# Substitutions in a minibinder against a hemerythrin domain-containing protein

The target is a hemerythrin domain-containing protein from Alphaproteobacteria.

Target sequence: MADGLELENRTSLPEHMRELVKLFPRDGWATHPNFGALTRFWLDRHGMFRELMTHLHNDARLMADKGMDPQTYARRLSRFGGLFVGQLHEHHTVEDHHYFPLLVAREKPLQAGFDLLDADHHAIDEHLHAFTEEANALLMSANQPEASSAYGLAARFSQTLSGLDRMLDRHLVDEEEIIVPVLLKHGEGSFGG

Starting binder sequence: MSDDDDELRENLKKAAKRLKKTFDEWVEEQKKNGKFDPKNIEILRKHFLRFIEFVLEFLDALE

The predicted pose of the binder on its target:
Amino acid sequence: MADGLELENRTSLPEHMRELVKLFPRDGWATHPNFGALTRFWLDRHGMFRELMTHLHNDARLMADKGMDPQTYARRLSRFGGLFVGQLHEHHTVEDHHYFPLLVAREKPLQAGFDLLDADHHAIDEHLHAFTEEANALLMSANQPEASSAYGLAARFSQTLSGLDRMLDRHLVDEEEIIVPVLLKHGEGSFGG
Amino acid sequence: MSDDDDELRENLKKAAKRLKKTFDEWVEEQKKNGKFDPKNIEILRKHFLRFIEFVLEFLDALE
């Protein structure tokens, strides 16, 4: 069980962390009487990260296929990449320092689930560092007179993004299935919240 | 600019409107229920505003 928990290798949330989501399954969330603005806000924010990741990945694939001008790709990568890294880091910081402590205080049996999510945030931060290094190499390559190496770097970056997308989606799905049932069980006002 | 970019832009504009309305309504609900420390309300206000900024920055990047 412990060996399957690292974000890079995890394919599902462990069974002992699913006790609440079994009581509050995902297909019942939107109609639950306690599904309110805070829960909707959280899910909407996660959706934005998924959209931005899809956008980054699509641009990299297009660039790798020589379907985008390198200088245009560099401008888009700089803007979307910076937004992704900065906003995702801030989102995790707010969760770690404010929301997770409040949620675990109400649902102590889920402590291991919140510890898993915290470990995920650290793993994601490490992969965002690698993301940034590859993005910077691409930006520098796009400034070369012929920029021909940028297409190959974009192909490699697309593979990096595919892995990050899988890890991010795994984390966001698991986080939602730990957090949303807590909010539905206790009501949003209990968590400030 | 692709049709996918145009659809995303419209979805982001709708999200920005919904977020602003939703935040105001949520704050009023919490005040009515008497469950919030004012410090917690201010922290959440800042988090909601940061999210609105995320949406607006995303929209700007699509330009």
């Amino acid at each position: 069980m412990a060996d399957g928990l690292e974000l890079e290798n995890r394919t599902s949330l462990p069974e002992h962390m699913r006790e609440l989501v079994k009581l509050f399954p995902r297909d019942g969330w939107a109609t639950h009487p306690n599904f309110g603005a805070l829960t909707r806000f959280w899910l909407d924010r996660h959706g934005m990260f998924r959209e931005l990741m899809t956008h980054l990945h699509n641009d990299a694939r297009l660039m790798a296929d020589k379907g985008m001008d390198p200088q245009t790709y560099a401008r888009r990568l700089s803007r979307f990449g910076g937004l992704f890294v900065g906003q995702l880091h801030e989102h995790h910081t707010v969760e770690d320092h404010h929301y997770f402590p409040l949620l675990v205080a109400r649902e102590k049996p889920l402590q291991a689930g919140f510890d898993l999510l915290d470990a995920d945030h650290h793993a994601i931060d490490e992969h965002l560092h690698a993301f940034t290094e590859e993005a910077n190499a691409l930006l520098m390559s796009a400034n070369q007179p012929e920029a021909s190496s940028a297409y190959g770097l974009a192909a490699r970056f697309s593979q990096t993004l595919s892995g990050l997308d899988r890890m991010l989606d795994r984390h966001l799905v698991d986080e939602e299935e730990i957090i949303v049932p807590v909010l539905l069980k206790h009501g949003e006002g209990s968590f400030g919240g | 600019m692709s049709d996918d970019d145009d659809e995303l832009r419209e979805n982001l504009k709708k999200a920005a409107k919904r977020l602003k309305k939703t935040f105001d309504e949520w704050v009023e609900e919490q005040k009515k229920n008497g469950k919030f420390d004012p410090k917690n309300i201010e922290i959440l206000r800042k988090h909601f505003l940061r999210f609105i900024e995320f949406v607006l920055e995303f929209l700007d990047a699509l330009e």

Every structure and every effect on binding reported here comes from computation, not experiment.

## 1. F51Y and L62K

The F51Y/L62K candidate is predicted to bind far less strongly than its parent, the starting design. In the parent, binder Phe51 lies against target Phe41, Asp44, Arg45 and Met48, while binder Leu62 meets target Phe80. Both substitutions bring polar groups to hydrophobic contacts, but the candidate cannot be placed reliably, and neither can be blamed alone.

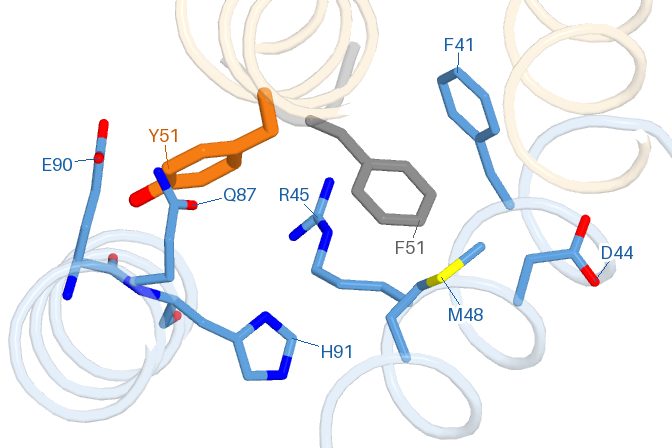
F51Y overlaid on the parent's pose near target Phe41, Asp44, Arg45 and Met48, with the old side chain gray, the new one orange and target residues blue. Each close-up shows one of several predicted models, with close polar atoms joined by dashes; the discussion ignores those that don't recur across predictions.

## 2. L8F

Introduced into this binder, L8F is a predicted setback for binding. Leu8, on the binder's first helix, rests against target Glu51 and His55. The larger ring may lack room in this parent, although the candidate's pose is too uncertain to show it.

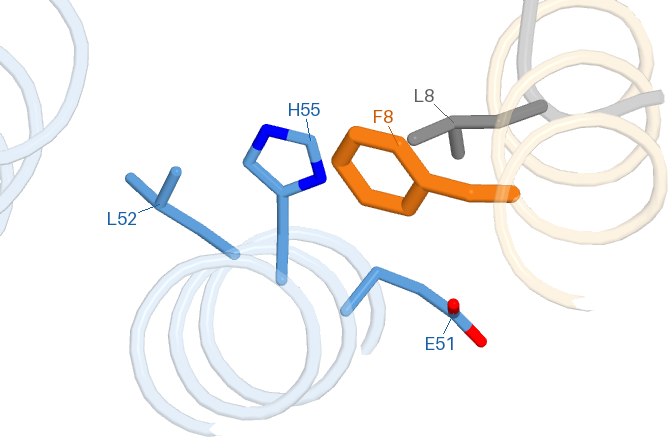
L8F beside target Glu51, Leu52 and His55.

## 3. F48N and E57L

The F48N/E57L candidate shows poorer modelled binding. On the parent's second helix, Phe48 contacts target Leu38 and Phe41, and Glu57 contacts target Leu83. A small, polar asparagine would plausibly cover a hydrophobic patch poorly, but no dependable pose emerges and the two effects are not separated.

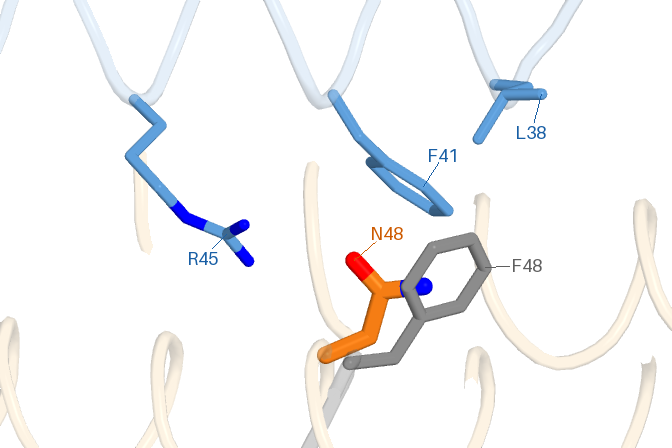
F48N beside target Leu38, Phe41 and Arg45.

## 4. L44M

Computed affinity following L44M turns out about unchanged. Binder Leu44 touches target Tyr99, whereas the flexible methionine reaches target Leu38 instead. One hydrophobic contact apparently compensates for the other, and the parent is kept.

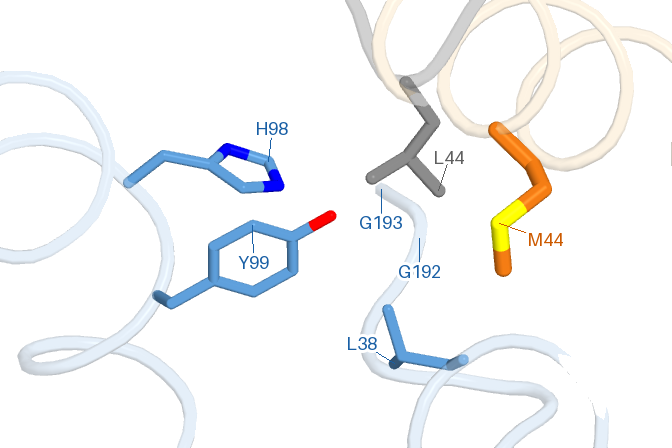
L44M among target Leu38, His98 and Tyr99.

## 5. F51Y and F58Y

The F51Y/F58Y candidate's affinity is expected to sink below the parent's. Like Phe51, binder Phe58 has hydrophobic neighbours, lying against target Leu52, Phe80 and Leu83 as well as Glu51. Burying hydroxyl groups could be costly, though no reliable pose supports this. Both disfavored tyrosine candidates share F51Y, which casts suspicion on it without isolating it.

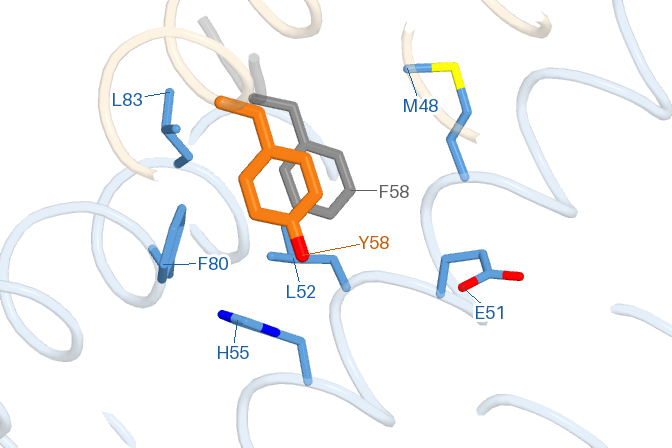
F58Y among target Glu51, Leu52, Phe80 and Leu83.

## 6. R18K and A61G

Per the model, R18K with A61G hardly alters affinity. Binder Lys18 does not retain arginine's salt bridge to target Asp44, and Gly61, lacking alanine's methyl group, only grazes target Phe80. Gains elsewhere, including a hydrogen bond from binder His47 to target Arg45, may offset these and other losses. Neither substitution is retained.

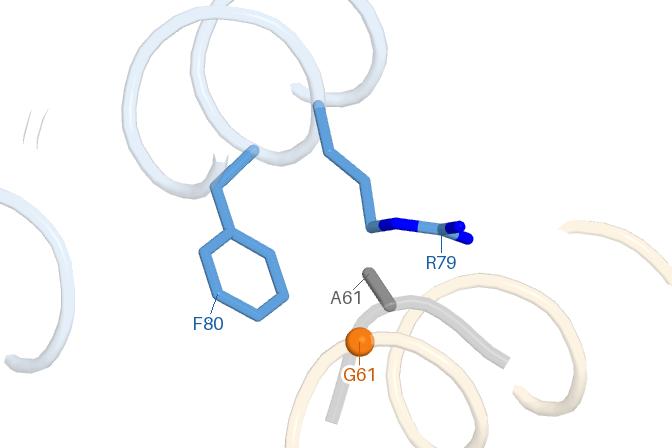
A61G beside target Arg79 and Phe80.

## 7. W26F

The W26F candidate is predicted to bind about as strongly as the parent. The binder's smaller ring preserves the contact with target Ala37 and adds target Leu38, suggesting that either aromatic side chain serves here. The starting design remains the parent.

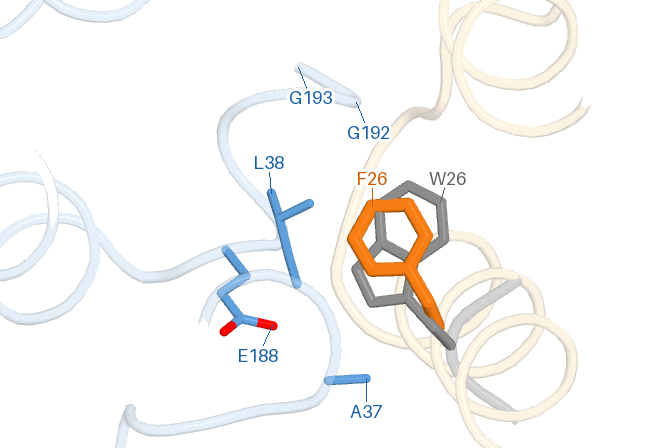
W26F near target Ala37, Leu38 and Glu188.

## 8. F58L

In this binder, F58L is a large predicted improvement. Binder Leu58 keeps target Leu52, Phe80 and Leu83 as neighbours and exchanges target Glu51 for Met48. The smaller, branched side chain may fit this hydrophobic hollow better and let the first helix settle: binder Asp4 and Asn11 gain hydrogen bonds to target Asn58 and Glu51, respectively. This candidate becomes the parent.

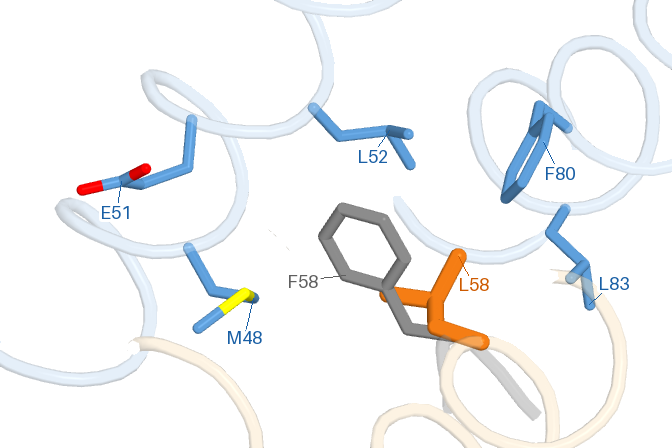
F58L among target Met48, Glu51, Leu52, Phe80 and Leu83.

## 9. L8N

The L8N candidate shows poorer computed binding. The pose shifts, and binder Asn8 hydrogen-bonds to target Asn58, where leucine had leaned on target His55. Meanwhile, binder Asp4 and Asp5 lose their hydrogen bonds to those same target residues. The new polar contact seemingly fails to repay what it displaces.

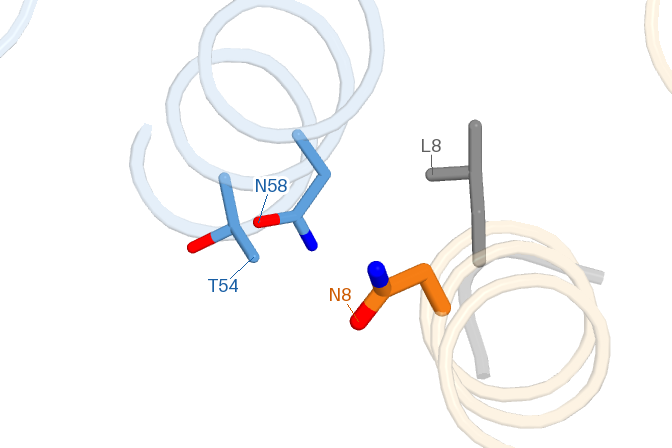
L8N near target Thr54 and Asn58, with the parent overlaid on the new pose.

## 10. F48L

Predicted affinity following F48L turns out lower. Binder Leu48 still touches target Phe41, but neighbouring binder His47 loses contact with target Arg45. Leucine may offer target Phe41 less surface than an aromatic ring does, so the exchange favored at binder position 58 does not transfer here.

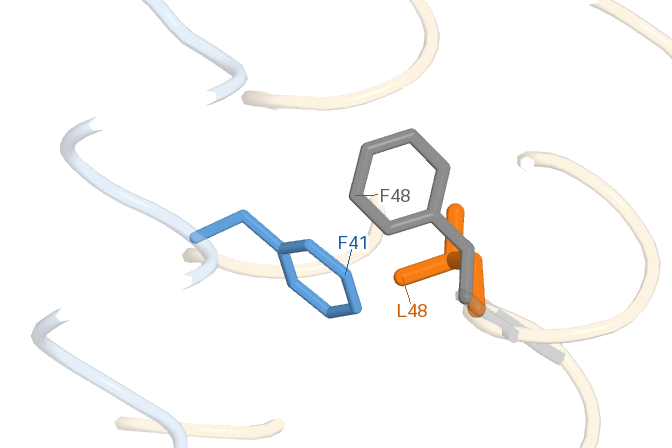
F48L against target Phe41.

## 11. E57L

The E57L candidate's modelled affinity falls below the parent's. Either side chain contacts target Leu83; elsewhere, binder Asp60 gains a backbone hydrogen bond to target Arg79, while binder His47 parts from target Arg45. These contacts do not clearly explain the decline.

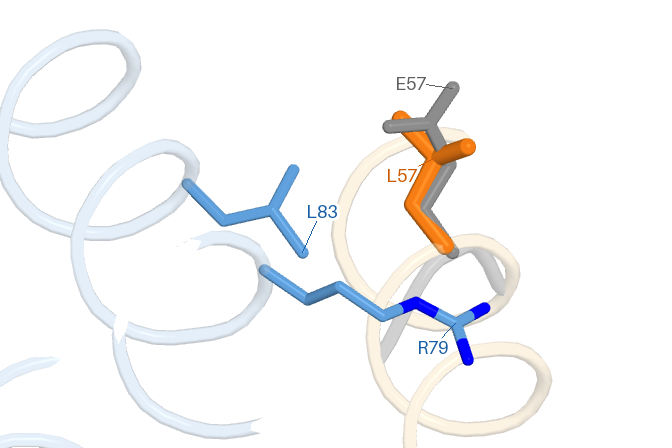
E57L beside target Arg79 and Leu83.

## 12. A61W

According to the model, A61W sharply lowers affinity. Binder Ala61 nestles against target Arg79 and Phe80, whereas tryptophan keeps only Arg79. Its bulk may pry the second helix away, since binder Asp60 loses its salt bridge to target Arg79, and binder Phe54 and Leu58 lose target Phe49 and Leu52, respectively.

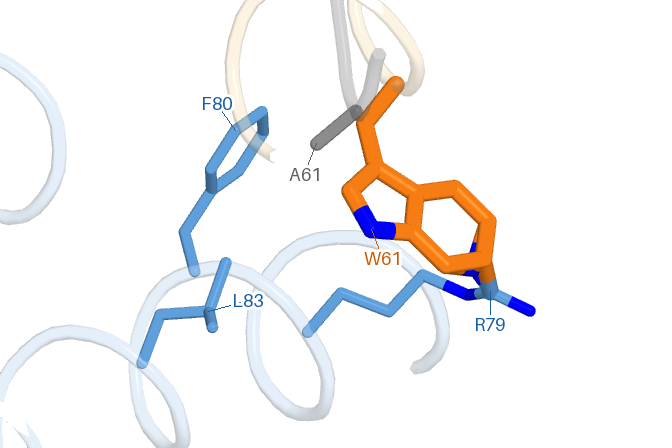
A61W beside target Arg79, Phe80 and Leu83.

## 13. R18Q and D37S

The R18Q/D37S candidate is expected to bind more strongly. Binder Gln18 gives up arginine's salt bridge to target Asp44 and rests against target Arg40. In the binder's loop, Asp37 had only brushed target Gly192, whereas Ser37 hydrogen-bonds to its backbone, as binder Asn40 now does too. A small, neutral serine may let the loops approach, although its contribution cannot be separated from glutamine's. Both substitutions are carried forward.

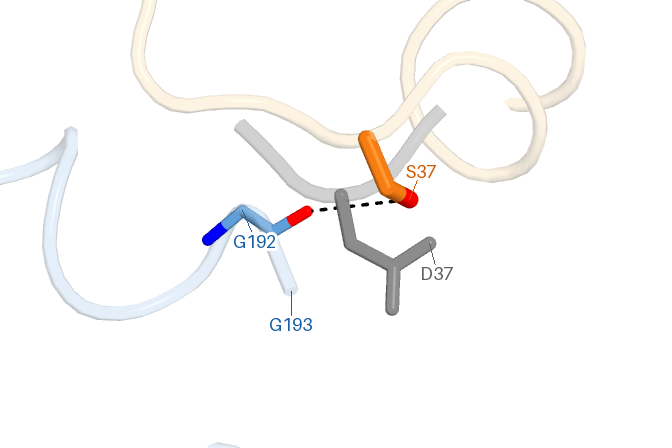
D37S beside target Gly192 and Gly193.

## 14. F48W

Introduced into the new parent, F48W is a roughly neutral change for predicted binding. Binder Trp48 keeps target Phe41 and extends to Ala37 and Leu38, but binder Trp26 loses target Ala37. The larger ring may largely take over surface already covered, and the binder retains Phe48.

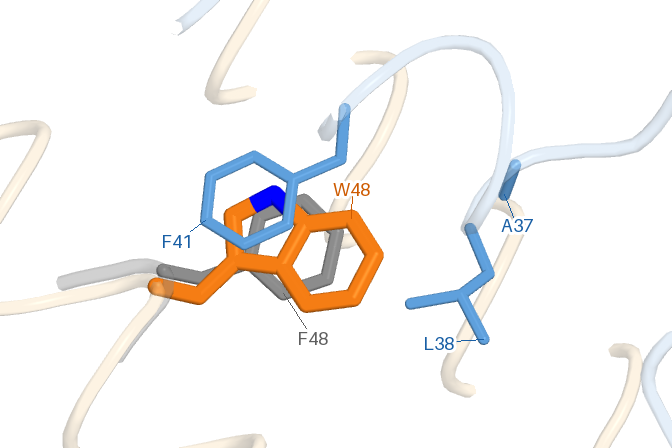
F48W against target Ala37, Leu38 and Phe41.

## 15. F54I

The F54I candidate shows far poorer modelled binding. Binder Phe54 spans target Leu52, Leu83 and Gln87; isoleucine keeps Gln87 and reaches target Met48 but loses the leucines. The binder's loop also loses contacts with target Gly189, Phe191 and Gly192. The shorter, β-branched side chain probably cannot fill the ring's place, unsettling distant parts of the interface.

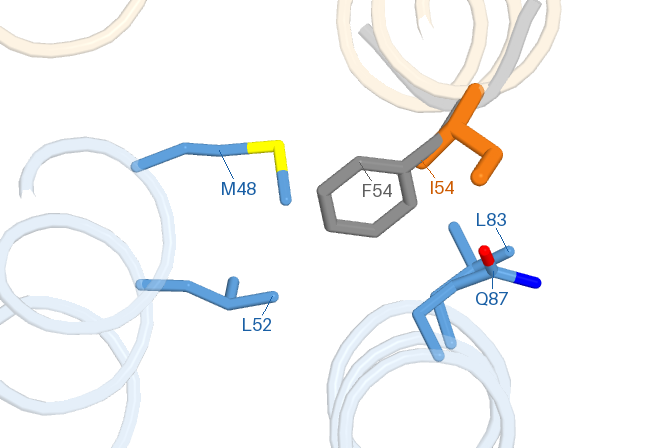
F54I among target Met48, Leu52, Leu83 and Gln87.

## 16. L8F

Computed affinity following L8F turns out higher in this parent. Where binder Leu8 touches only target His55, the ring also reaches target Glu51, Leu52 and Phe80, and binder Leu58 regains target Met48. The same substitution is unfavorable in candidate 2, whose parent has Phe58 against much of this surface. F58L plausibly frees the necessary room, although R18Q and D37S also distinguish the two parents. L8F is retained.

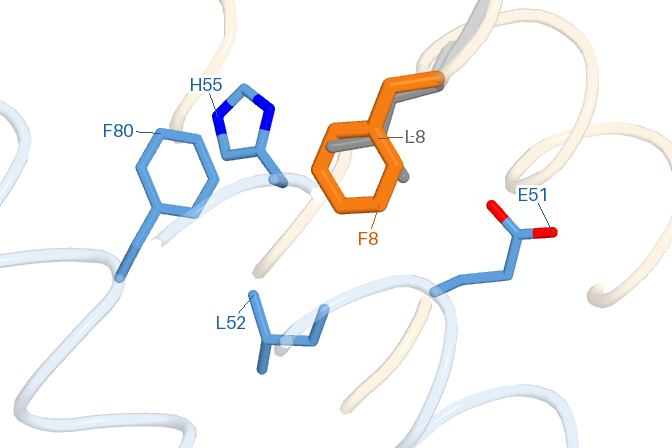
L8F beside target Glu51, Leu52, His55 and Phe80.

## The resulting design and what the target favors

The best design carries L8F, R18Q, D37S and F58L, and is predicted to bind far better than the start, with a confidently modelled interface.

Final binder sequence: MSDDDDEFRENLKKAAKQLKKTFDEWVEEQKKNGKFSPKNIEILRKHFLRFIEFVLELLDALE

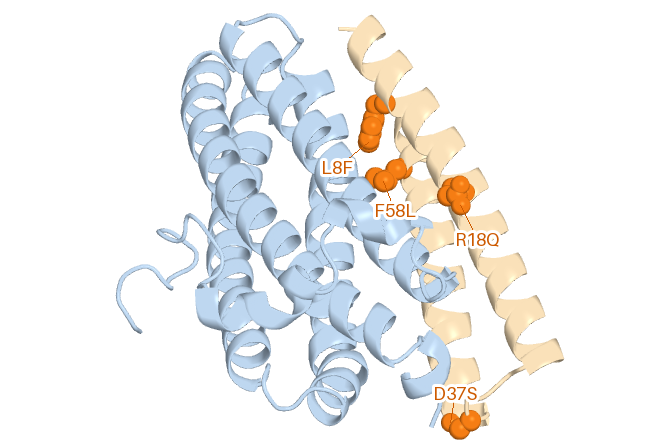
The final complex, with the target pale blue, the binder pale orange and side chains that differ from the start as orange spheres.

The predictions favor a hydrophobic face on the binder's second helix, with each side chain sized to its site. Position 48 does best with an aromatic ring against target Phe41. Binder Phe51 and Phe54 cover the surface around target Met48, Phe49 and Leu83. Position 58 prefers leucine to phenylalanine, and in the design carrying that leucine, binder Phe8 can share target Leu52 and Phe80. Position 61 is best kept small.

At the periphery, the predictions favor binder Ser37 against the backbone of target Gly192, tested only together with Gln18, and glutamate over leucine at position 57. Binder Asp5, Arg50 and Asp60 form salt bridges to target Arg76, Glu90 and Arg79, respectively, though their importance is untested. Binder positions 26 and 44 tolerate the conservative exchanges tried.

The predictions weigh most heavily against tryptophan at binder position 61, isoleucine at 54 and the F51Y/L62K pair. They also disfavor asparagine at 8, leucine at 48 and the other paired substitutions that bring polar groups into the hydrophobic face.